Scientist: The target is 6,7-dimethyl-8-ribityllumazine synthase from Gammaproteobacteria.

Its sequence: MKKNRTAARAKPASPADAKTGYAAPDKPGKNEFARTRVALLSTRWNVGIVDALRSGAKACCRDWGLPAANLVEFRAPGAYEVPLAALQLLRDGGFDGVIALGAVIRGETPHFDFVAGECARGLMQVQIKTRRPVGFGVLTVNTVEQAWARAGKGHDNKGYETAAATLEMIRLGRSLR

The starting minibinder: MEELLKEFFSDLIPELVKEGKSPKEIEKVLKALIRIAKKNGIKDEEEAKKFVDLYRKDLFQKQ

A model of the two together, with the target as the first chain:
């Protein structure tokens, strides 16, 4: 079997990558995402946390050069409805990717396990069926303060990280076409 | 600034008691909130009040 002629050599780790243990993707190219359309899908519960995640995702999309008009916002009632909404946005809405944001916080009933699990499993199925990325930015935590710890300012905001992963997967998919 | 944050987060104590948290659990929550506020650069009264209000809303309207 002949080797794939497009196989890329691993780049040496940058000093920053070695310090963090994370190999950062290449910076966005000029106009790379100029015609990309991304849906920002947010749940309605936990409004403070989710708004902070939305802010992080918008900041990331701006940093990556996605035009603000091309990041279109939608709402779903809760995390259980997110897989259906994401599927519809990709198949019927024509979006290149979905950034899904929410929070499911463990309570007194088994609600947490059903909602969080089916959301994660459903979004995996949506990605496979559509071959387009859905960023999983639905926090699944035991306490409200745990969620807030992941929804702060900066690039470690989970909404920011999720948006970056979504855009990177759009890039990857395009590179294979 | 830490004393200001502690004062504002202490306003949450009656609500945390109503949630059934013990004194030790409340202490852990307040310490976590102060740490989060410091990480996010919350340094004046207006920002602290806004953060407390958002946390309060999320405490009572959880999914």
């Amino acid at each position: 079997m002949k080797k794939n002629r497009t196989a890329a050599r691993a780049k040496p780790a940058s000093p920053a990558d070695a310090k963090t243990g994370y190999a950062a993707p290449d910076k966005p190219g000029k106009n790379e995402f100029a015609r990309t359309r991304v849906a920002l899908l947010s749940t309605r519960w936990n409004v403070g946390i989710v708004d902070a995640l939305r802010s992080g995702a918008k900041a990331c999309c701006r940093d990556w050069g996605l035009p603000a008009a091309n990041l279109v916002e939608f709402r779903a009632p809760g995390a259980y409805e997110v897989p259906l909404a994401a599927l519809q946005l990709l198949r019927d809405g024509g979006f290149d990717g979905v950034i899904a944001l929410g929070a499911v916080i463990r309570g007194e009933t088994p609600h947490f396990d059903f909602v969080a699990g089916e959301c994660a499993r459903g979004l995996m199925q949506v990605q496979i069926k559509t071959r387009r990325p859905v960023g999983f930015g639905v926090l699944t935590v035991n306490t409200v303060e745990q969620a807030w710890a992941r929804a702060g300012k900066g690039h470690d905001n989970k909404g920011y990280e999720t948006a970056a992963a979504t855009l990177e997967m759009i890039r990857l998919g395009r590179s294979l076409r | 600034m830490e004393e200001l944050l502690k004062e504002f987060f202490s306003d949450l104590i009656p609500e945390l008691v109503k949630e059934g948290k013990s004194p030790k659990e409340i202490e852990k929550v307040l310490k976590a909130l102060i740490r989060i506020a410091k990480k996010n650069g919350i340094k004046d009264e207006e920002e602290a009040k806004k953060f407390v209000d958002l946390y309060r809303k999320d405490l009572f309207q959880k999914q």

All structures and effects on binding here are computed predictions, not laboratory measurements.

Does binding rise after the binder swaps Asn40→His and Leu59→Lys?

Colleague: Yes, it is predicted to rise. In helix 2, Asn40 rests on the target's Gly152 and hydrogen-bonds to the Lys153 backbone. His40 instead lies against the target's Trp148, Ala151 and Gly152, bonding to the backbone of each. In helix 3, Leu59 only grazes the target's Val144, whereas Lys59 packs against it and forms a salt bridge with neighboring Glu145. Either swap could explain the gain, which comes despite the loss of a few contacts elsewhere. Both enter the template, the best design so far, on which each candidate is built.

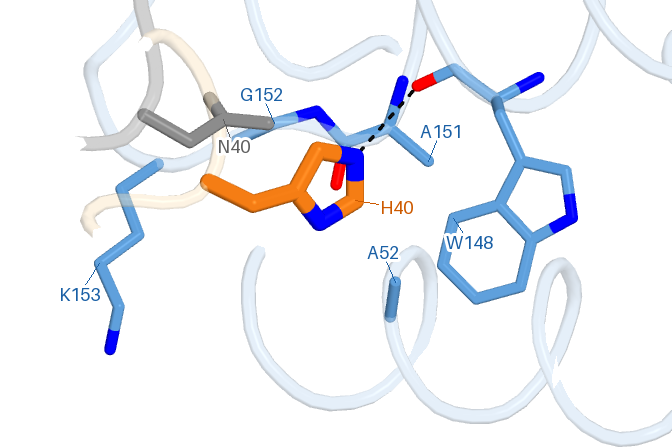
Asn40→His beside target Trp148, Ala151, Gly152 and Lys153, with the old side chain gray, the new one orange and target residues blue. The close-ups each come from a single predicted structure, whose polar contacts are dashed; a bond that most other predictions lack is treated as absent in the text.

Scientist: If a candidate with Lys39→Asp, Asp58→Asn and Lys59→Val were built, would it beat the template?

Colleague: Probably not; it is predicted to fall far short, with no reliable placement on the target. The template's Asp58, in helix 3, hydrogen-bonds to the target's Trp148 and the backbone of Val47, Gly48 and Ile49. Backbone NH groups at the start of a helix suit a negative charge, which asparagine lacks. Val59 also cannot form a salt bridge, and Asp39 reverses a charge in helix 2, so the blame may be shared.

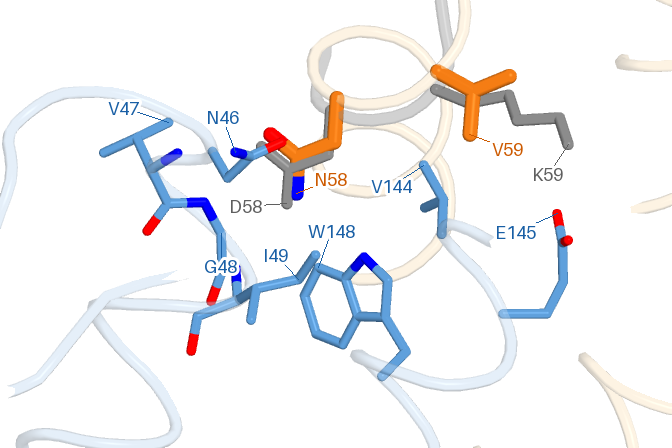
Asp58→Asn and Lys59→Val laid onto the template's pose, near target Val47, Gly48, Ile49, Glu145 and Trp148.

Scientist: What's the likely effect of Tyr55→Val, Lys59→Arg and Gln61→Lys?

Colleague: A large predicted loss in binding, with no dependable pose. Tyr55 in helix 3 covers the target's Val144, Glu145 and Trp148 and hydrogen-bonds to Glu145. Valine has neither the reach nor the hydroxyl. That makes it my main suspect, since Arg59 keeps its charge and the binder's loop residue Gln61 only brushes target Trp45.

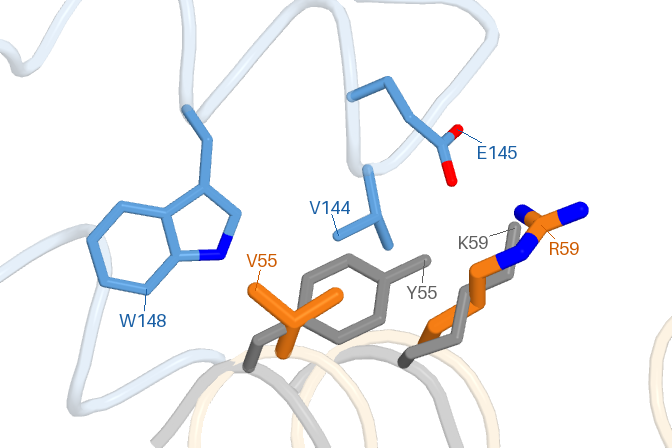
Tyr55→Val and Lys59→Arg near target Val144, Glu145 and Trp148.

Scientist: Do His40→Tyr and Tyr55→Arg hurt binding?

Colleague: Yes, predicted binding suffers badly, and the binder's position becomes uncertain. Tyrosine may be too long for histidine's place against the target backbone. Arg55 could in principle pair with the target's Glu145, but it gives up the aromatic ring that lies against Val144 and Trp148.

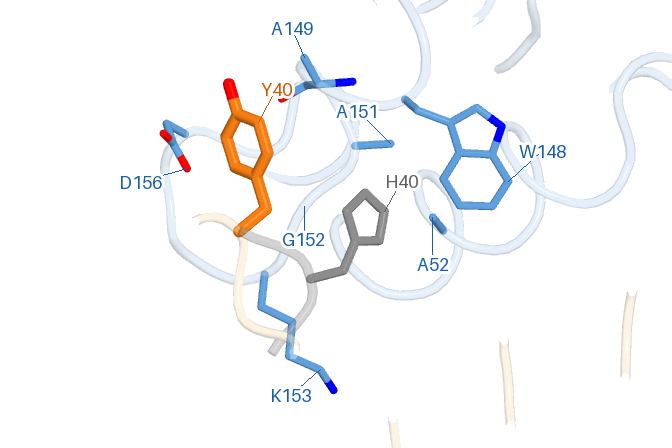
His40→Tyr laid onto the template's pose, near target Trp148, Ala151 and Gly152.

Scientist: Do Leu33→Tyr and Gln61→Phe strengthen binding?

Colleague: No, modelled binding gets much weaker, and no convincing complex emerges. Leu33 in helix 2 hardly reaches the target's Glu145, and Gln61 hardly reaches its Trp45, so the old contacts explain little. Bulky rings may simply not fit at these margins.

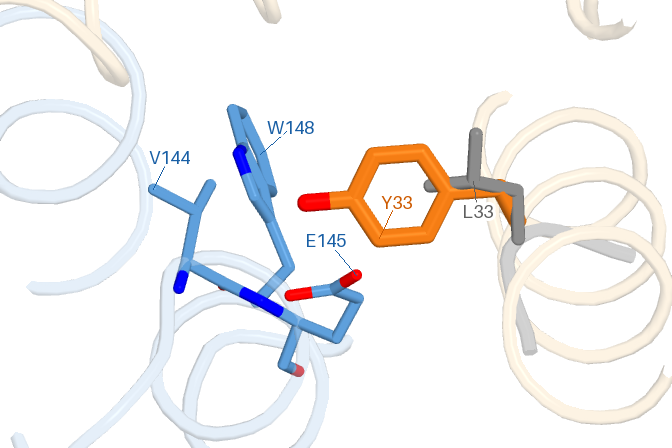
Leu33→Tyr near target Val144, Glu145 and Trp148.

Scientist: Do His40→Glu, Tyr55→Ser and Gln63→Met bring about stronger binding than the template's?

Colleague: No, computed binding weakens sharply, leaving no trustworthy pose. The His40 and Tyr55 rings both lie against the target's Trp148, and neither glutamate nor little serine offers a similar surface. The binder's terminal Gln63 only skims target Asn46 and Glu108, so it probably matters less.

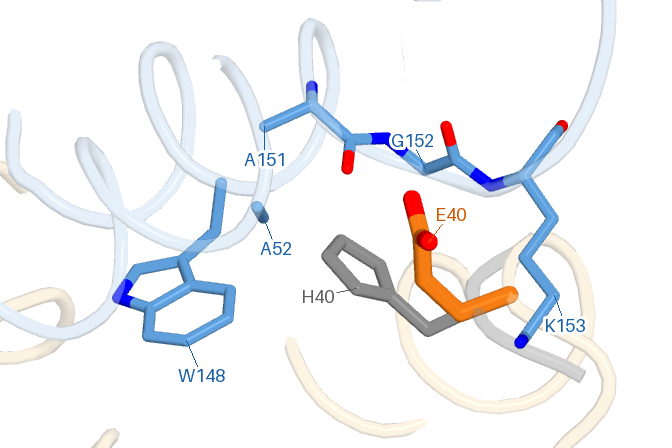
His40→Glu laid onto the template's pose, near target Trp148, Ala151 and Gly152.

Scientist: Tell me whether binding rises after Ile36→Val and Leu54→Phe.

Colleague: No, it is predicted to fall steeply, with the docking unresolved. Ile36 in helix 2 sits against the target's Glu145, Trp148 and Ala149, and Leu54 in helix 3 against its Gly48 and Trp148. Both replacements stay hydrophobic, but one shrinks and the other grows, which suggests that shape matters around this tryptophan.

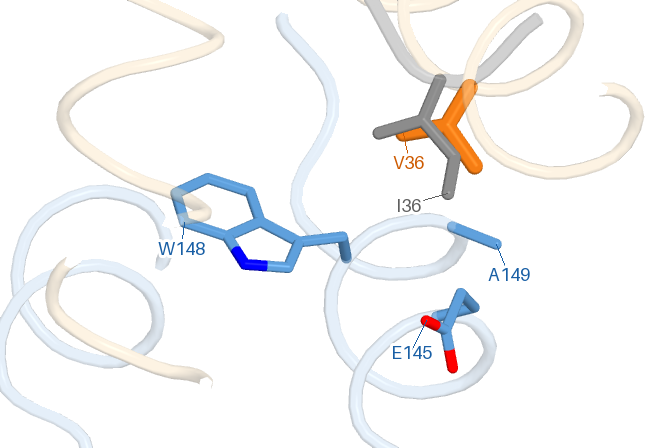
Ile36→Val near target Glu145, Trp148 and Ala149.

Scientist: Would a candidate carrying Tyr55→Val and Asp58→Thr outdo the template?

Colleague: Probably not; it is expected to bind far more weakly, and it finds no clear position. Valine removes the ring and the hydrogen bond to the target's Glu145. Threonine is polar but neutral and branched, probably a poor substitute for a carboxylate facing the target backbone from Val47 to Ile49.

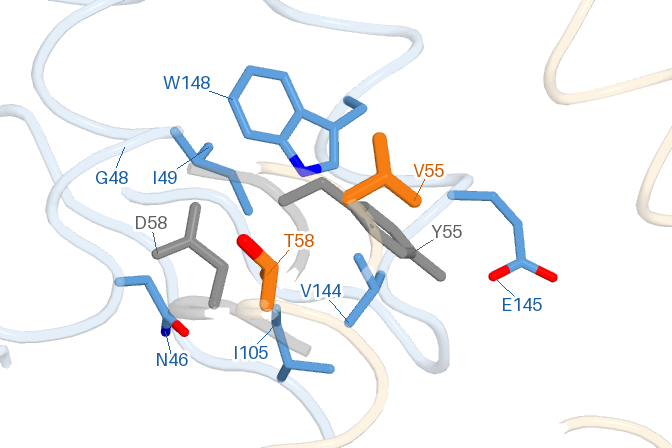
Asp58→Thr and Tyr55→Val near target Asn46, Gly48, Ile49, Glu145 and Trp148.

Scientist: What should I expect from Lys59→Arg and Gln63→Met?

Colleague: Likely a loss in binding, by the prediction. Like lysine, Arg59 rests on the target's Val144 and pairs with Glu145. Met63 makes no lasting contact, but Gln63 has only faint ones to lose. The contacts don't clearly explain this drop.

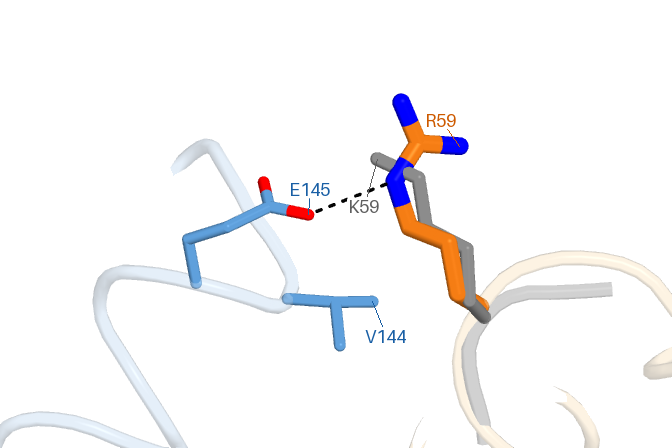
Lys59→Arg near target Val144 and Glu145.

Scientist: Do Ser10→Lys and Ile13→Lys hurt binding?

Colleague: No, they are predicted to help. Both sit in helix 1, without lasting target contact before or after. Elsewhere, the binder's Ala32 takes over from Val29 against target Glu145, and its Gln61 settles against target Trp45. The lysines might act through overall charge or the binder's fold, but the cause is unclear. Both join the template.

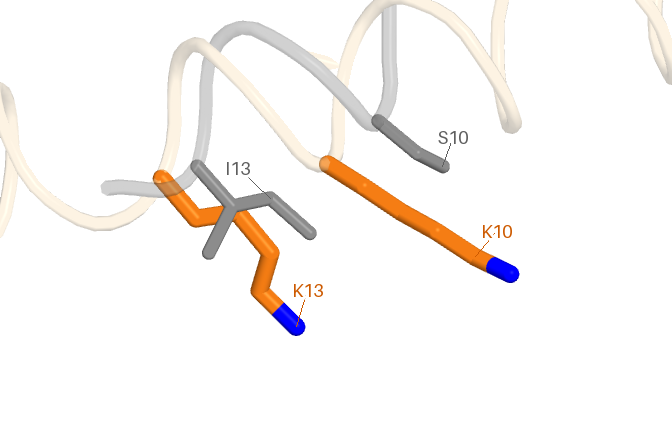
Ser10→Lys and Ile13→Lys, with no target residue close enough to draw.

Scientist: Do Ile36→Tyr, His40→Val and Leu54→Gln strengthen the hold on the target?

Colleague: No, it gets far weaker in the prediction, with no credible bound arrangement. All three original residues touch the target's Trp148. Tyr36 may crowd it, Gln54 puts a polar group into a hydrophobic contact, and Val40's side chain cannot hydrogen-bond to the target backbone.

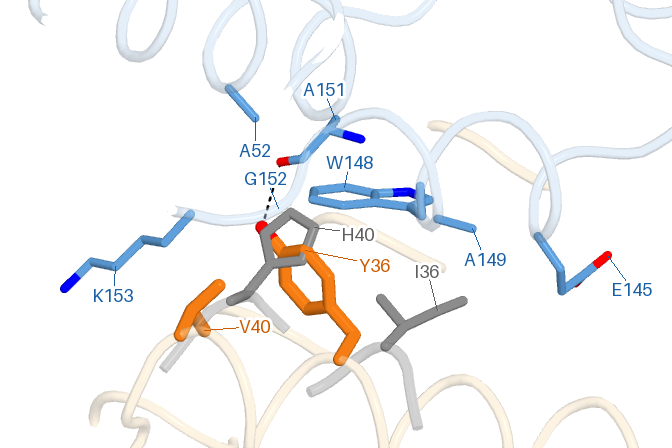
His40→Val and Ile36→Tyr near target Glu145, Trp148, Ala149 and Gly152.

Scientist: Does stronger binding result from Lys39→Arg and Tyr55→Arg?

Colleague: No, modelled binding weakens greatly, and the pose is uncertain. Lys39 leans on the target's Ala149 and shares a backbone-to-backbone hydrogen bond with its Lys153, both of which arginine could plausibly keep. Losing the Tyr55 ring seems the likelier cause, as Arg55 also appears in an earlier large loss.

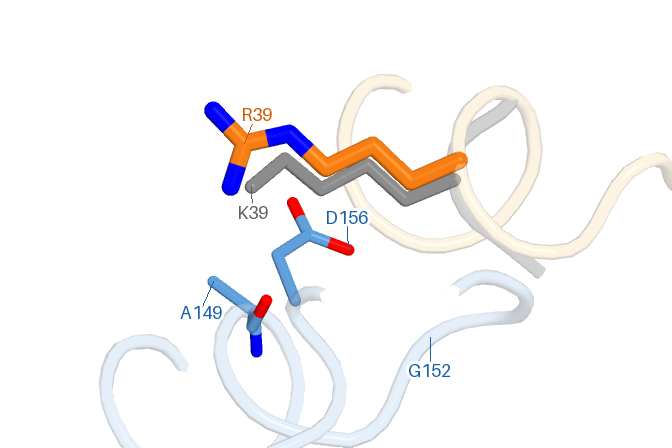
Lys39→Arg laid onto the template's pose, near target Ala149, Gly152 and Asp156.

Scientist: Does binding rise after His40→Leu, Gly41→Glu and Asp58→Met?

Colleague: No, computed binding falls a long way, without a settled pose. His40 and Asp58 hydrogen-bond to separate stretches of target backbone, and nonpolar side chains are unlikely to replace those bonds. Gly41 scarcely meets the target's Lys153, though replacing a flexible glycine could strain the binder's loop.

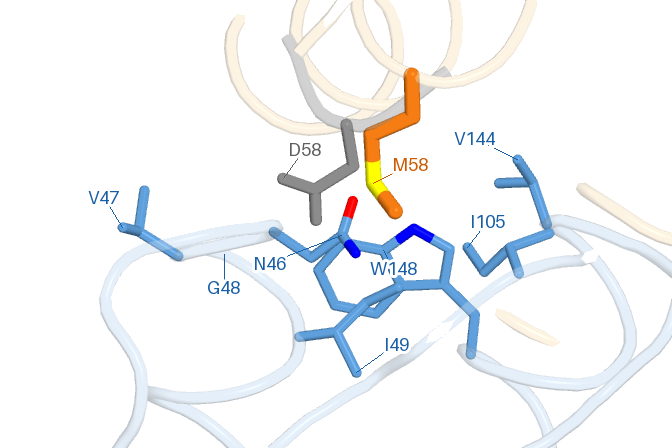
Asp58→Met near target Asn46, Val47, Gly48, Ile49 and Trp148.

Scientist: Suppose a candidate has Leu12→Ile, Pro14→Ala and Glu46→Lys. Would it beat the template?

Colleague: Most likely, yes; predicted binding improves. Binder positions 12 and 14 in helix 1 and 46 in helix 3 have no persistent target contact in either form. The binder's Val29 regains target Glu145, while its Gln61 loses its packing against target Trp45. Alanine suits a helix better than proline and might steady the fold, but the contacts don't establish a reason. All three swaps go into the template.

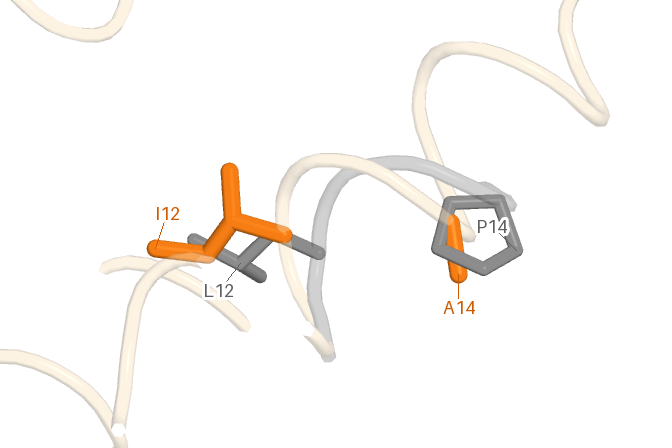
Leu12→Ile and Pro14→Ala, with no target residue near enough to show.

Scientist: What's the likely effect of Ile36→Val, Phe51→Met and Tyr55→Trp?

Colleague: A large loss in binding is expected, and the binder cannot be placed with confidence. Phe51 in helix 3 joins Ile36 and Tyr55 around the target's Trp148. Shortening one side chain, removing a ring and enlarging another ring probably spoils that fit, and Trp55 also lacks the hydroxyl available to target Glu145.

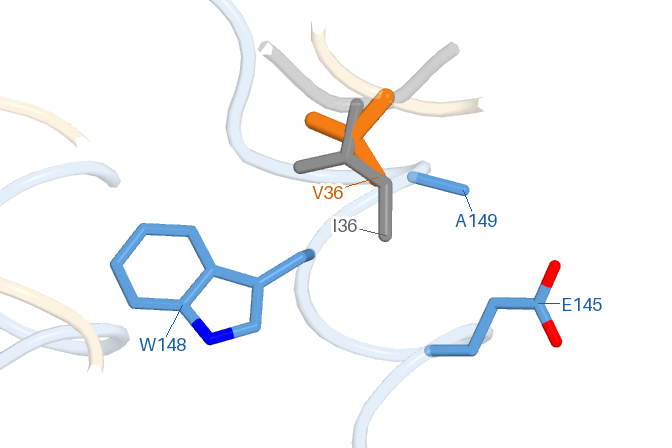
Ile36→Val beside target Glu145, Trp148 and Ala149.

Scientist: Is binding hurt by His40→Met and Gln63→Arg?

Colleague: Yes, severely, according to the prediction. Met40 still touches the target's Trp148 but loses the backbone hydrogen bonds and the contacts with Ala151 and Gly152. Arg63 rests on target Trp45 just as Gln63 does. The binder's Lys57 gains target Val47, but Lys39 loses its bond to target Lys153, and Tyr55 slips off Trp148. This points toward position 40, where packing alone seems insufficient.

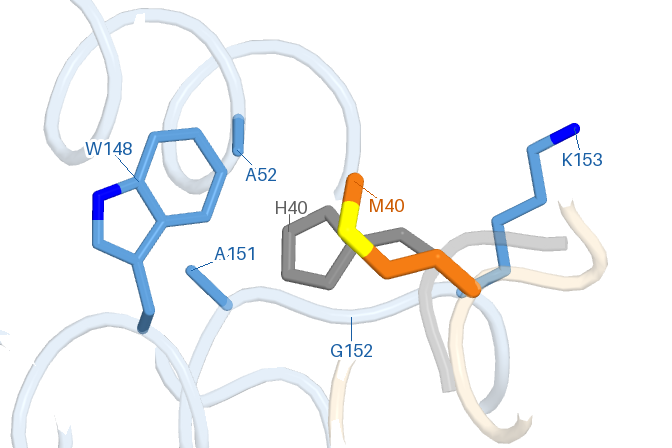
His40→Met near target Trp148, Ala151, Gly152 and Lys153.

Scientist: Do His40→Asn and Lys59→Leu strengthen binding?

Colleague: No, predicted binding gets much weaker. These swaps restore the starting residues. Asn40 bonds to the target's Lys153 instead of Trp148, Ala151 and Gly152, while Leu59 keeps target Val144 but loses the salt bridge. The binder's Arg35 now pairs with target Glu145, yet its Val29, Ile36 and Lys39 each give up some contact. That supports His40 and Lys59 as a pair, without separating their contributions.

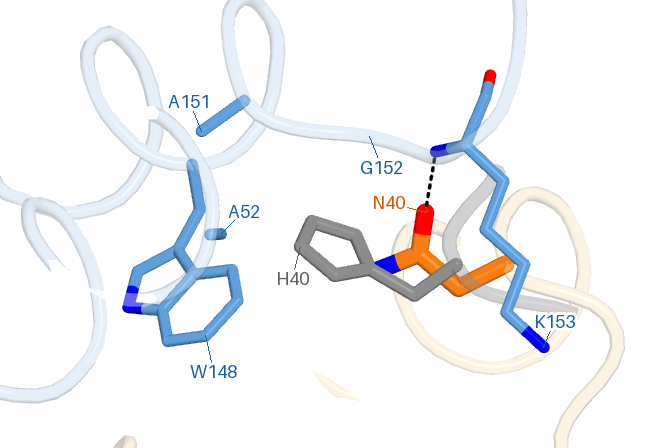
His40→Asn near target Trp148, Ala151, Gly152 and Lys153.

Scientist: Which design is best overall?

Colleague: The template carrying Ser10→Lys, Leu12→Ile, Ile13→Lys, Pro14→Ala, Asn40→His, Glu46→Lys and Leu59→Lys. It is predicted to bind far better than the start, and its interface is modelled with confidence.

Its sequence: MEELLKEFFKDIKAELVKEGKSPKEIEKVLKALIRIAKKHGIKDEKEAKKFVDLYRKDKFQKQ

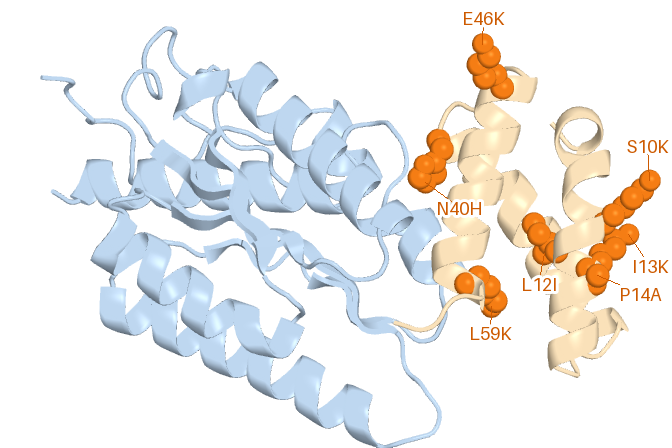
The whole final complex, with the target pale blue, the binder pale orange and side chains that differ from the start as orange spheres.

Scientist: What does this target want from a binder?

Colleague: Every candidate combines swaps, so the roles of single positions are inferences. The predictions favor a closely fitted hydrophobic surround for the target's Trp148, supplied by the binder's Ile36, Phe51, Leu54 and Tyr55. On either side, they favor polar side chains that bond to target backbone: histidine at 40 for Trp148, Ala151 and Gly152, and aspartate at 58 for Val47 through Ile49. The target's Val144 and Glu145 suit partners that combine packing with a polar tip, namely Tyr55 and Lys59.

The swaps to avoid are those that remove the backbone bonds, replace Tyr55 or resize the side chains around the target's Trp148, even conservatively. With that arrangement in place, the predictions favor leaving it intact and seeking gains away from the interface, particularly in helix 1.